Engineer: The target is a VOC family protein from Mycobacteriaceae: MSVLRVLHLPEFYFGDDAVVAAFDDAGLGVLVAALEQAHVHGASQIEHPGHAHHFLVQASAADLELRADRVRWRLDRATITEMIDKLAALKHGTSGHHYVDIDTPAKTLVLSLNEYLDTSWINTPTVNL

The starting binder is an antibody Fv: VH: QVQLQQSGAELVRPGASVTLSCKASGYNSTIKTMHWVKQTPVHGLEWIGTIDLAYGLSAYNQKFKGKAILTAGKSSSTAYMELRSLTSEDSAVYYCTGFKKYTQYWGQGTLVTVSA VL: DVVMTQTPLSLPVSLGDQASISCRSSQSVLRSNGENGLHWYLQKPGQSPNLLIYKGSNRSSGVPDRFSGSGSGTDFTLKISRVEAEDLGVYFCSQQNLSPQTFGGGTKLEIK

Structure prediction before any mutation:
Amino acid sequence: MSVLRVLHLPEFYFGDDAVVAAFDDAGLGVLVAALEQAHVHGASQIEHPGHAHHFLVQASAADLELRADRVRWRLDRATITEMIDKLAALKHGTSGHHYVDIDTPAKTLVLSLNEYLDTSWINTPTVNL
Amino acid sequence: QVQLQQSGAELVRPGASVTLSCKASGYNSTIKTMHWVKQTPVHGLEWIGTIDLAYGLSAYNQKFKGKAILTAGKSSSTAYMELRSLTSEDSAVYYCTGFKKYTQYWGQGTLVTVSA
Amino acid sequence: DVVMTQTPLSLPVSLGDQASISCRSSQSVLRSNGENGLHWYLQKPGQSPNLLIYKGSNRSSGVPDRFSGSGSGTDFTLKISRVEAEDLGVYFCSQQNLSPQTFGGGTKLEIK
């Protein structure tokens, strides 16, 4: 199953929050496909258990709306192109991230490959729990 | 004001592991995202990684992936960094740092010395 | 990685002099919202780094107004209008616009 999670990280940098879109390799592919479909058709969606993603093209500055059961991605076409390019660049590595400017709910969207994922996926050892 | 208190200096053998800690304390001391930085004379300051303390989720500089492992304590006031398979190149001062609004707080640094 | 190049490496000054430190990034750190992901730190002898200027030109809380930051994109300058003895140390620039975050090599400010 592909992983695509959207997290709100408070006070990430200089008091500014960040929105992190965290994905594995399969999730990266699903996200790119959804962005390409939205670019061509004006909208697209990803069905995930418990959290749907809806993509909508808009003329105004890009933003995300995080709801309990869905994430709405409202993106201008320039931002979609930027995101596709940055996601393609991430595919060449094993992990990493790029920043994308958005309007709300934070100024920064982090596109993050194999980072900020559930500990069961990262196998992170814990010395003091 | 927030204070970041780091664990004491470490003298360790090559091949061993060590765990450093960083605890936020003081009035209104909640730090939600913690960053770790390495300082050496040769490479200067290098970002190691970032951890969200509420969920224990982390991101790393690729250079340090597998070398450093970041974790969060149960109270979300303490961050830990394990350095694995130590070599002389891991000898450095290590800092934790985080933000409260537009103020950046740094720990005092932990000197790690790897010596045979 | 984005390379941050500082000049000069060492800057001897007399008390009361103006000081100017340059930082150049190998890639633009200007964001589409007009903010620069460029920051300045001072590390005094035996201490941790301390934030002086964030996002190109904003002074951190408690930083005297004799410190100012300017520039955009790839070229940035930190100025100290009147150097005081407490300003001794190593000044670093840093970028956080591109991963990984990177730092300049430092500029040592020396009183003399």
């Amino acid at each position: 199953m592909s992983v695509l999670r959207v997290l709100h990280l408070p006070e990430f940098y200089f008091g500014d929050d960040a929105v992190v879109a965290a994905f594995d390799d399969a999730g990266l592919g699903v996200l790119v496909a959804a962005l390409e479909q939205a670019h061509v058709h004006g909208a697209s969606q990803i069905e995930h258990p418990g959290h749907a993603h809806h993509f909508l093209v808009q003329a105004s500055a890009a933003d995300l709306e995080l709801r309990a059961d869905r994430v709405r991605w409202r993106l201008d076409r320039a931002t979609i192109t930027e995101m596709i390019d940055k996601l393609a660049a991430l595919k060449h590595g094993t992990s990493g991230h790029h920043y994308v400017d958005i309007d709300t709910p934070a100024k920064t969207l982090v596109l993050s490959l194999n980072e900020y994922l559930d500990t069961s996926w990262i196998n992170t050892p814990t010395v003091n729990l | 004001q927030v204070q970041l208190q780091q664990s004491g200096a470490e003298l360790v053998r090559p091949g061993a592991s060590v765990t450093l800690s960083c605890k936020a304390s003081g009035y209104n001391s909640t730090i939600k995202t913690m960053h770790w930085v390495k300082q050496t004379p040769v490479h200067g300051l290098e970002w190691i990684g970032t951890i969200d303390l509420a969920y224990g989720l982390s991101a790393y500089n690729q250079k340090f992936k597998g070398k450093a492992i970041l974790t969060a304590g149960k109270s979300s006031s303490t961050a830990y960094m394990e350095l694995r398979s130590l070599t002389s190149e891991d000898s450095a001062v290590y800092y934790c740092t985080g933000f409260k609004k537009y103020t950046q707080y740094w720990g005092q640094g932990t000197l790690v010395t790897v010596s045979a | 990685d984005v390379v941050m190049t500082q000049t000069p490496l060492s800057l001897p000054v007399s008390l009361g002099d103006q000081a100017s430190i340059s930082c150049r990034s190998s890639q633009s750190v200007l964001r589409s919202n007009g903010e620069n992901g460029l920051h300045w730190y001072l590390q005094k002898p035996g201490q941790s780094p301390n934030l002086l200027i964030y996002k190109g030109s904003n002074r951190s809380s408690g930083v005297p107004d004799r410190f100012s930051g300017s520039g955009s994109g790839t070229d940035f300058t930190l100025k100290i209008s009147r150097v005081e003895a407490e300003d001794l140390g190593v000044y670093f620039c840093s970028q956080q616009n591109l991963s990984p975050q990177t730092f300049g090599g430092g500029t040592k400010l020396e009183i003399k």

Where does it sit?

Analyst: The structures and all effects on binding are model predictions, with no assay behind them. HC and LC mark the binder's heavy and light chains, each numbered sequentially. HC F99, HC Y102 and several LC residues gather around target F14, in a loop running from P10 to D16. CDR-H2 lies along target E115 to D118, while CDR-L3 and CDR-L1 reach the target strand carrying H97 and D101.

Engineer: Is binding enhanced by the LC S99→L mutant?

Analyst: No, it is predicted to be greatly diminished. This CDR-L3 serine rests against target H97 and hydrogen-bonds to it. Leucine is bulkier and lacks the hydroxyl, which may explain the loss, but the mutant cannot be placed reliably enough to read its contacts.

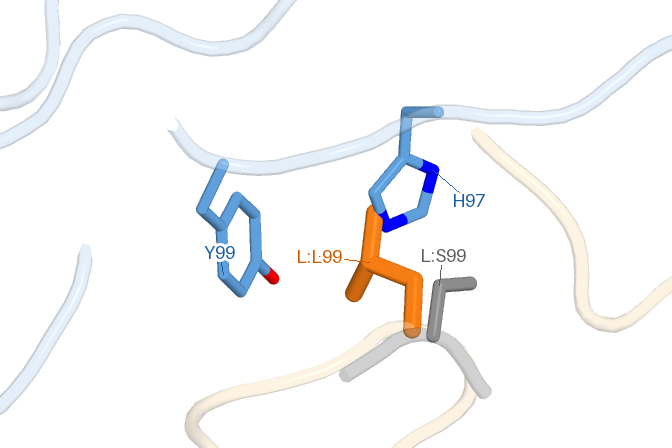
LC S99→L is laid onto the earlier pose near target H97 and Y99, with the old side chain gray, the new one orange and target residues blue. Each close-up shows one of several predicted models, with close polar atoms joined by dashes; the text counts only contacts that most of the models share.

Engineer: Is LC S32→E expected to bind less well than the incumbent, our best design so far?

Analyst: No, comparable binding is predicted. The CDR-L1 serine hydrogen-bonds to target D101, whereas glutamate lies against the like-charged target E82. LC N33 picks up a bond to target D101, perhaps compensating. The starting design stays.

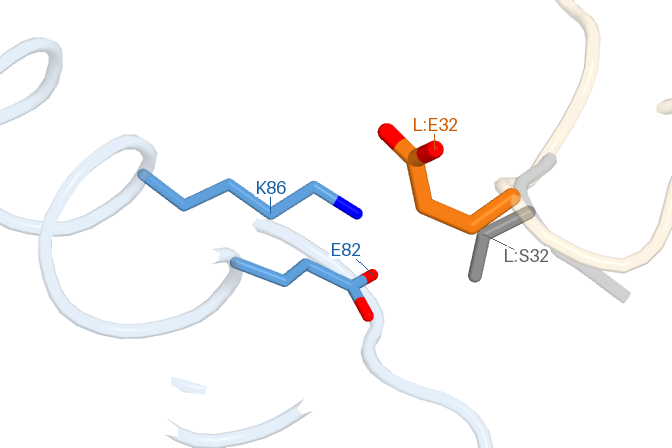
LC S32→E is shown near target E82 and K86, with the old binder laid onto the new pose.

Engineer: Is LC G37→L likely to make the binder stickier?

Analyst: Yes, it is predicted to be far stickier. Glycine at this CDR-L1 position has no lasting contact, while leucine nestles against target Y13 and Y99. The pose shifts, and the hydrogen bond from HC T33 moves from the backbone of target P10 to that of E11. Covering aromatic rings with a nonpolar side chain plausibly drives the gain. This mutant becomes the incumbent.

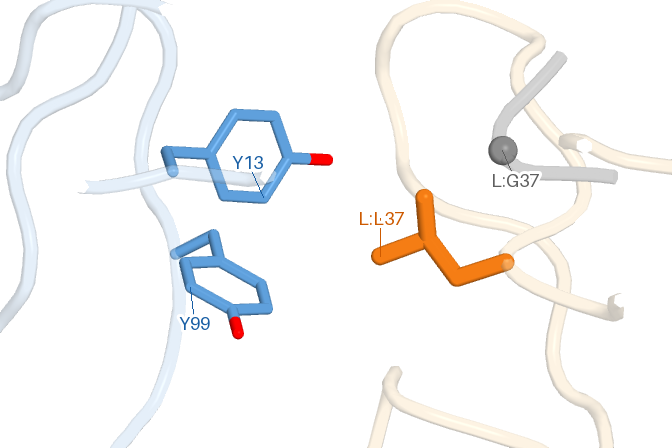
LC G37→L is shown with target Y13 and Y99.

Engineer: Up, down or flat: how does LC S32→T affect binding?

Analyst: Flat, by prediction, so serine stays. Threonine hydrogen-bonds to target E82 instead of D101, apparently an even trade between acidic partners.

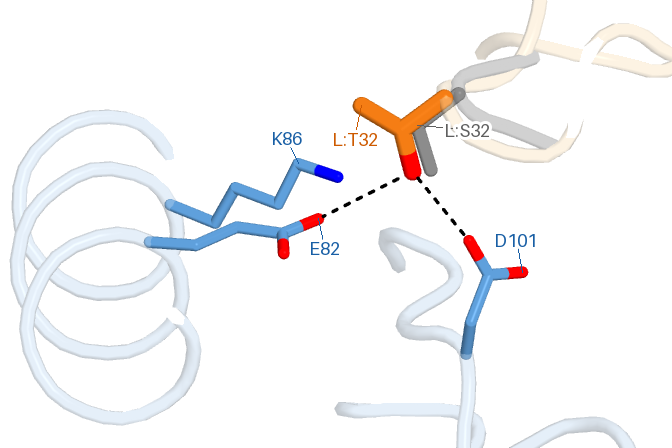
LC S32→T is shown with target E82, K86 and D101.

Engineer: Does HC T33→G enhance binding?

Analyst: No, predicted binding is diminished. The CDR-H1 threonine bonds to the backbone of target E11 and leans on F12. Glycine does neither and may also loosen the loop. A new salt bridge from HC K32 to target E11 seems insufficient compensation.

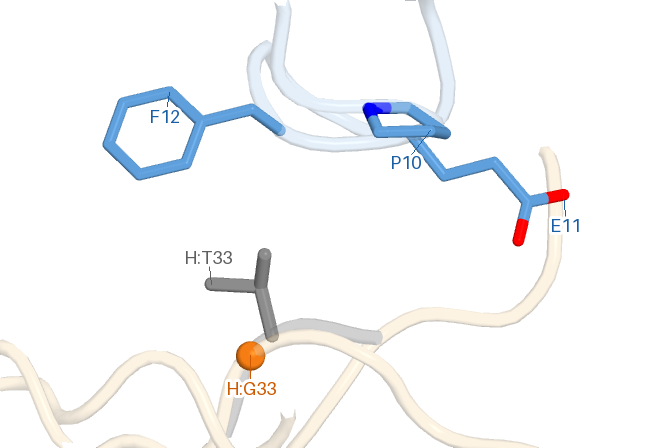
HC T33→G is shown with target P10, E11 and F12.

Engineer: Would HC Y102→F be predicted to bind less well than the incumbent?

Analyst: No, similar binding is expected. The CDR-H3 tyrosine touches target F14 and D16 and hydrogen-bonds to the latter, while phenylalanine only grazes them. Those contacts seem to add little, perhaps because water serves the aspartate equally well. Tyrosine stays.

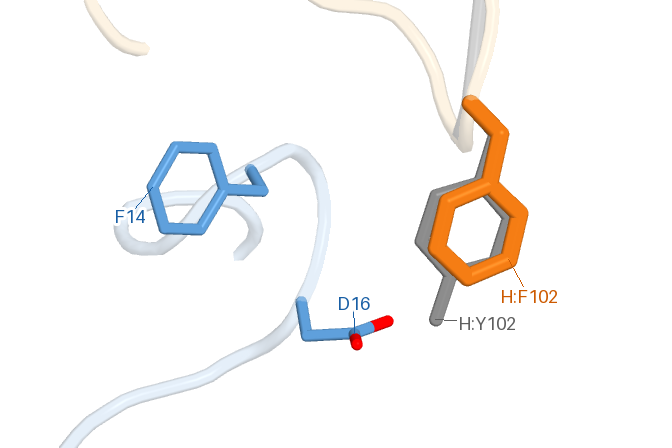
HC Y102→F is shown with target F14 and D16.

Engineer: Is LC L98→P/S99→T likely to make the binder stickier?

Analyst: No, it is modelled as far less sticky. In CDR-L3, proline loses the leucine's faint contact with target H98. Threonine still lies against target G96 and H97, but without the serine's hydrogen bonds to the H97 backbone and side chain. Either those lost bonds or proline's constraint on the loop could be responsible.

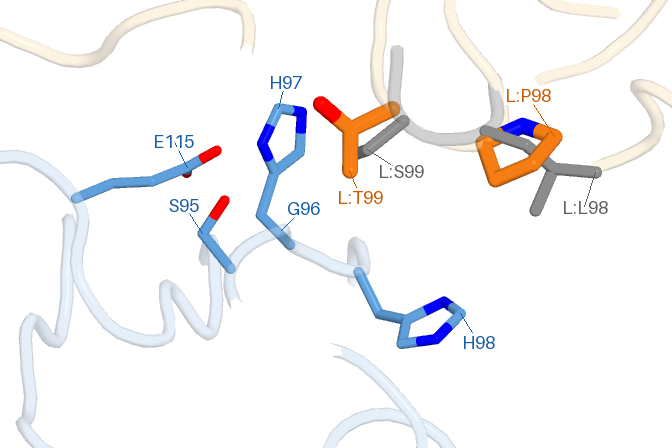
LC L98→P/S99→T is shown with target S95, G96, H97, H98 and E115.

Engineer: Up, down or flat for HC L57→R/A59→F?

Analyst: Sharply down, in the prediction. Both sit in CDR-H2. Arginine keeps the leucine's contact with target Y116 but exchanges D118 for L7 and W121. Phenylalanine keeps the alanine's contacts with target E115 and Y116 and adds L9 and F12. The pose shifts, and HC Y55 leaves target L9. The added bulk may displace the binder, though neither replacement can be blamed alone.

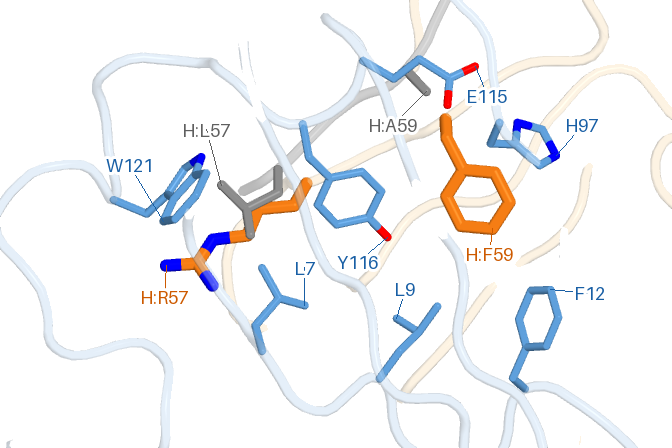
HC L57→R/A59→F is shown with target L7, L9, F12, E115, Y116 and W121.

Engineer: Is binding enhanced by LC N33→T?

Analyst: No, computed binding is greatly diminished. The CDR-L1 asparagine only brushes target D101, while threonine presses against it and bonds to it through the backbone. That alone does not explain the drop. The cost may lie nearby, where LC R31 loses its hydrogen bond to target Y13 and its packing against T108.

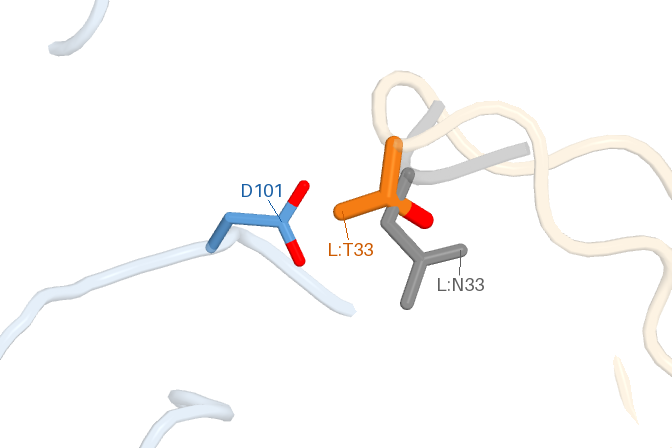
LC N33→T is shown with target D101.

Engineer: Is weaker binding expected from HC A59→R?

Analyst: Yes, weaker binding is predicted. Alanine fits against target E115 and Y116, whereas arginine reaches target F12, H97 and Y99, hydrogen-bonding to the last. The pose shifts, and HC S58 loses its backbone bonds to target Y116 and D118. Together with the phenylalanine mutant, this suggests that a small residue here keeps CDR-H2 seated.

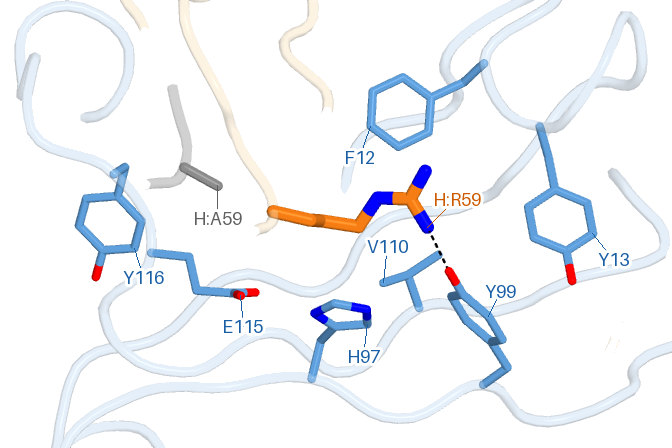
HC A59→R is shown with target F12, H97, Y99, E115 and Y116.

Engineer: Is HC T30→I likely to make the binder stickier?

Analyst: No, predicted binding is unchanged. Either side chain at this CDR-H1 position merely skims target E11, so extra nonpolar surface probably has little to cover. The incumbent stands.

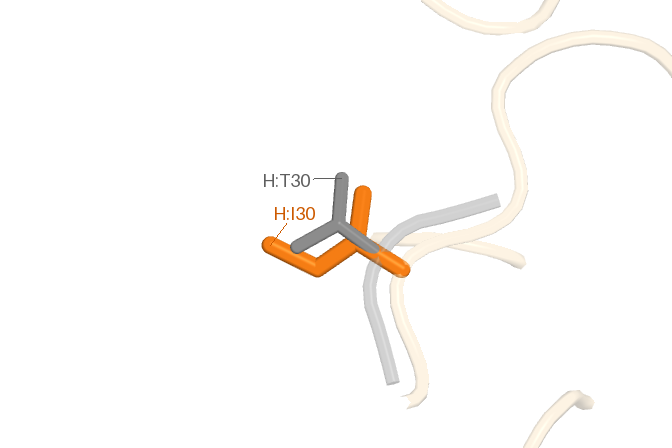
HC T30→I is shown with no target residue close enough to draw.

Engineer: Up, down or flat: what does LC R31→L/L98→F do?

Analyst: Down, by prediction. The CDR-L1 arginine forms a salt bridge with target D101, hydrogen-bonds to Y13 and T108, and lies along target Y99. Leucine retains only a glancing contact with that last ring. In CDR-L3, phenylalanine loses the light touch on target H98. Losing the arginine's polar network is the likelier cause, although the pair does not isolate it.

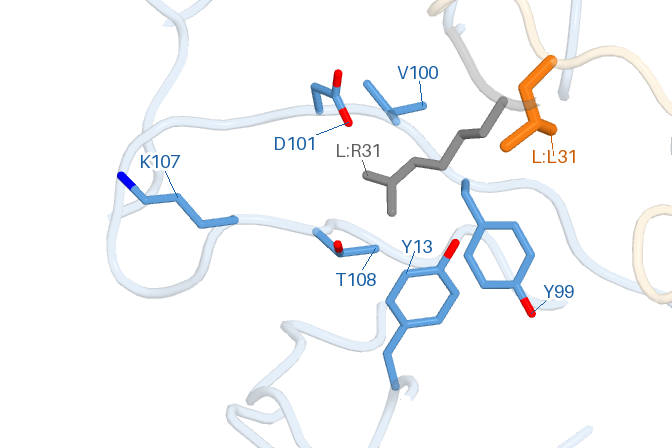
LC R31→L is shown with target Y13, Y99, D101 and T108.

Engineer: Is binding enhanced by HC F99→W/LC N97→L?

Analyst: Yes, predicted binding is enhanced. Tryptophan in CDR-H3 meets target F14 as phenylalanine does, but with a broader ring. Leucine in CDR-L3 settles onto target Y99, which asparagine hardly reaches. LC L37 also gains contact with target F14, while HC T33 and HC Y102 lose hydrogen bonds. Better nonpolar packing may outweigh those losses, with the credit unresolved. Both replacements join the incumbent.

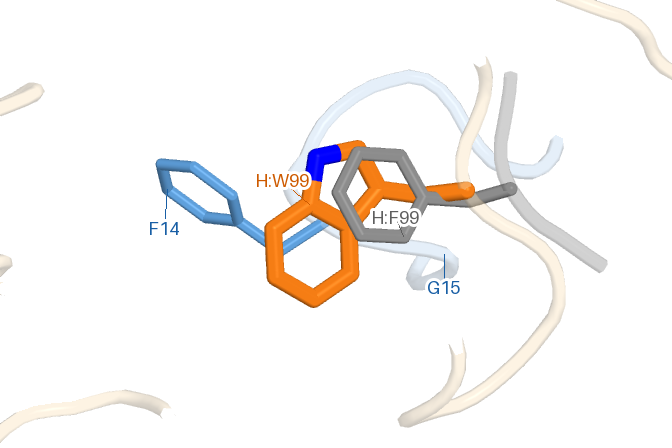
HC F99→W is shown with target F14 and G15.

Engineer: Would HC S58→P be expected to bind less well?

Analyst: No, comparable binding is predicted. Proline keeps the backbone pairing with target Y116 but gives up the serine's bonds to D118. New contacts around target S120, including a backbone bond from HC G56, may balance that. Serine stays.

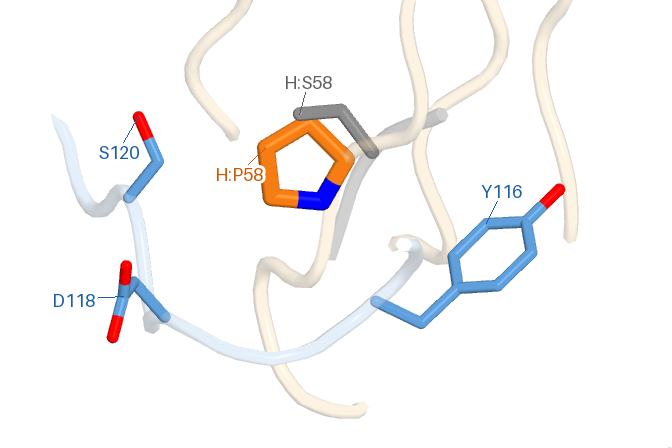
HC S58→P is shown with target Y116, D118 and S120.

Engineer: Is HC D52→Y likely to make the binder stickier?

Analyst: Yes, it is expected to be stickier. The CDR-H2 aspartate touches only target L9. Tyrosine spreads across target L9, P10 and F12 and hydrogen-bonds to the P10 backbone. A ring with a polar tip probably suits this greasy patch better than a charge. HC T33 also regains its bond to target E11, and HC K101 forms a salt bridge with target D16. The replacement is kept.

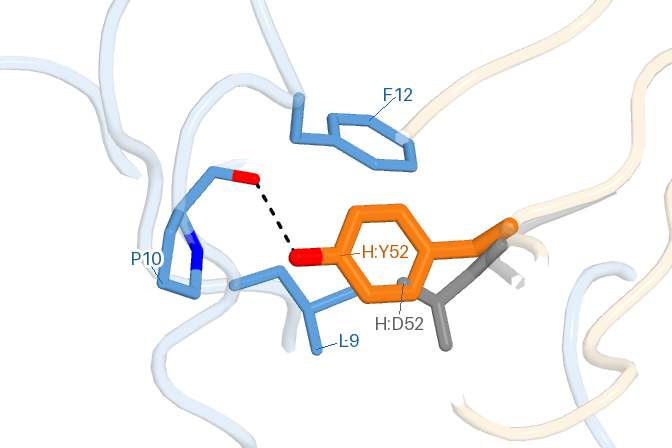
HC D52→Y is shown with target L9, P10 and F12.

Engineer: Up, down or flat for HC Y52→D/W99→F?

Analyst: Far down, in the prediction. Both positions return to their starting residues. Aspartate keeps only target L9, losing P10 and F12, while phenylalanine still meets target F14. This supports the value of the tyrosine, and the size of the drop hints that tryptophan helps too, without isolating it.

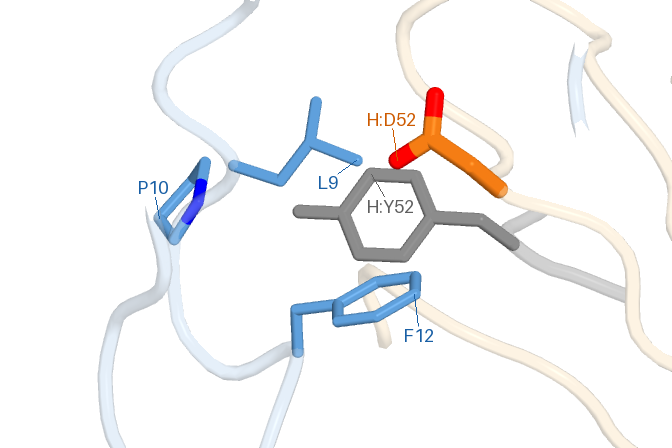
HC Y52→D is shown with target L9, P10 and F12.

Engineer: Is binding enhanced by LC H39→Y?

Analyst: No, predicted binding is essentially unaltered. Either ring at this CDR-L1 position lies against target F14. HC K101 loses its salt bridge to target D16 and LC K55 leaves target F14, with no evident net cost. Histidine stays.

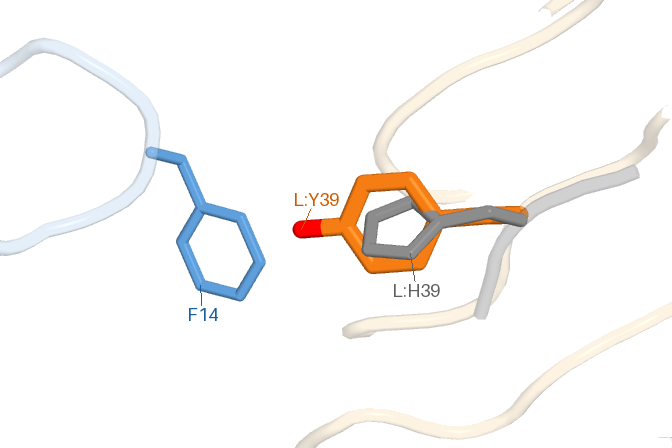
LC H39→Y is shown with target F14.

Engineer: Which design is best overall?

Analyst: The one carrying HC D52→Y/F99→W and LC G37→L/N97→L. It is predicted to bind far better than the start, with a confidently modelled interface: VH: QVQLQQSGAELVRPGASVTLSCKASGYNSTIKTMHWVKQTPVHGLEWIGTIYLAYGLSAYNQKFKGKAILTAGKSSSTAYMELRSLTSEDSAVYYCTGWKKYTQYWGQGTLVTVSA VL: DVVMTQTPLSLPVSLGDQASISCRSSQSVLRSNGENLLHWYLQKPGQSPNLLIYKGSNRSSGVPDRFSGSGSGTDFTLKISRVEAEDLGVYFCSQQLLSPQTFGGGTKLEIK

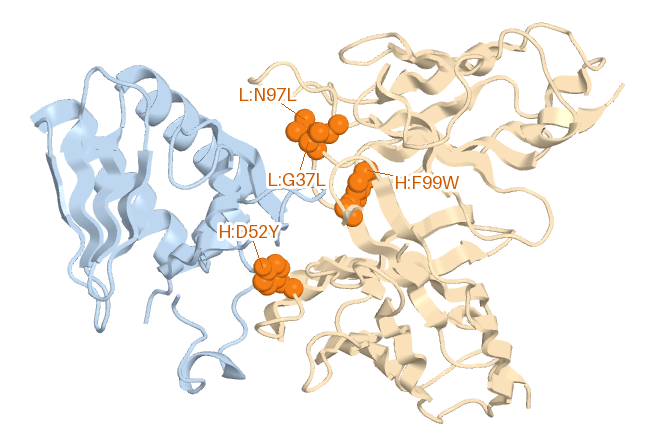
The whole final complex is shown with the target pale blue, the binder pale orange and side chains that differ from the start as orange spheres.

Engineer: What does this target want from a binder?

Analyst: The predictions favor nonpolar cover for its aromatic residues. The clearest cases are leucine at LC 37, against target Y13, F14 and Y99, and tyrosine at HC 52, across target L9, P10 and F12. Tryptophan at HC 99 and leucine at LC 97 are favored as a pair.

Around that core, they favor keeping HC T33 beside the target E11 backbone, LC S99 bonded to target H97, LC N33 in CDR-L1, and probably LC R31 paired with target D101. HC 59 seems best kept small, so that the neighboring backbone can pair with target Y116. HC 30, 58 and 102 and LC 32 and 39 tolerate the replacements tried, without gain.

They disfavor bulk at HC 59 or LC 99, glycine at HC 33 and threonine at LC 33. An added local contact appears to be a poor bargain when it costs the neighboring residues their hold on the target.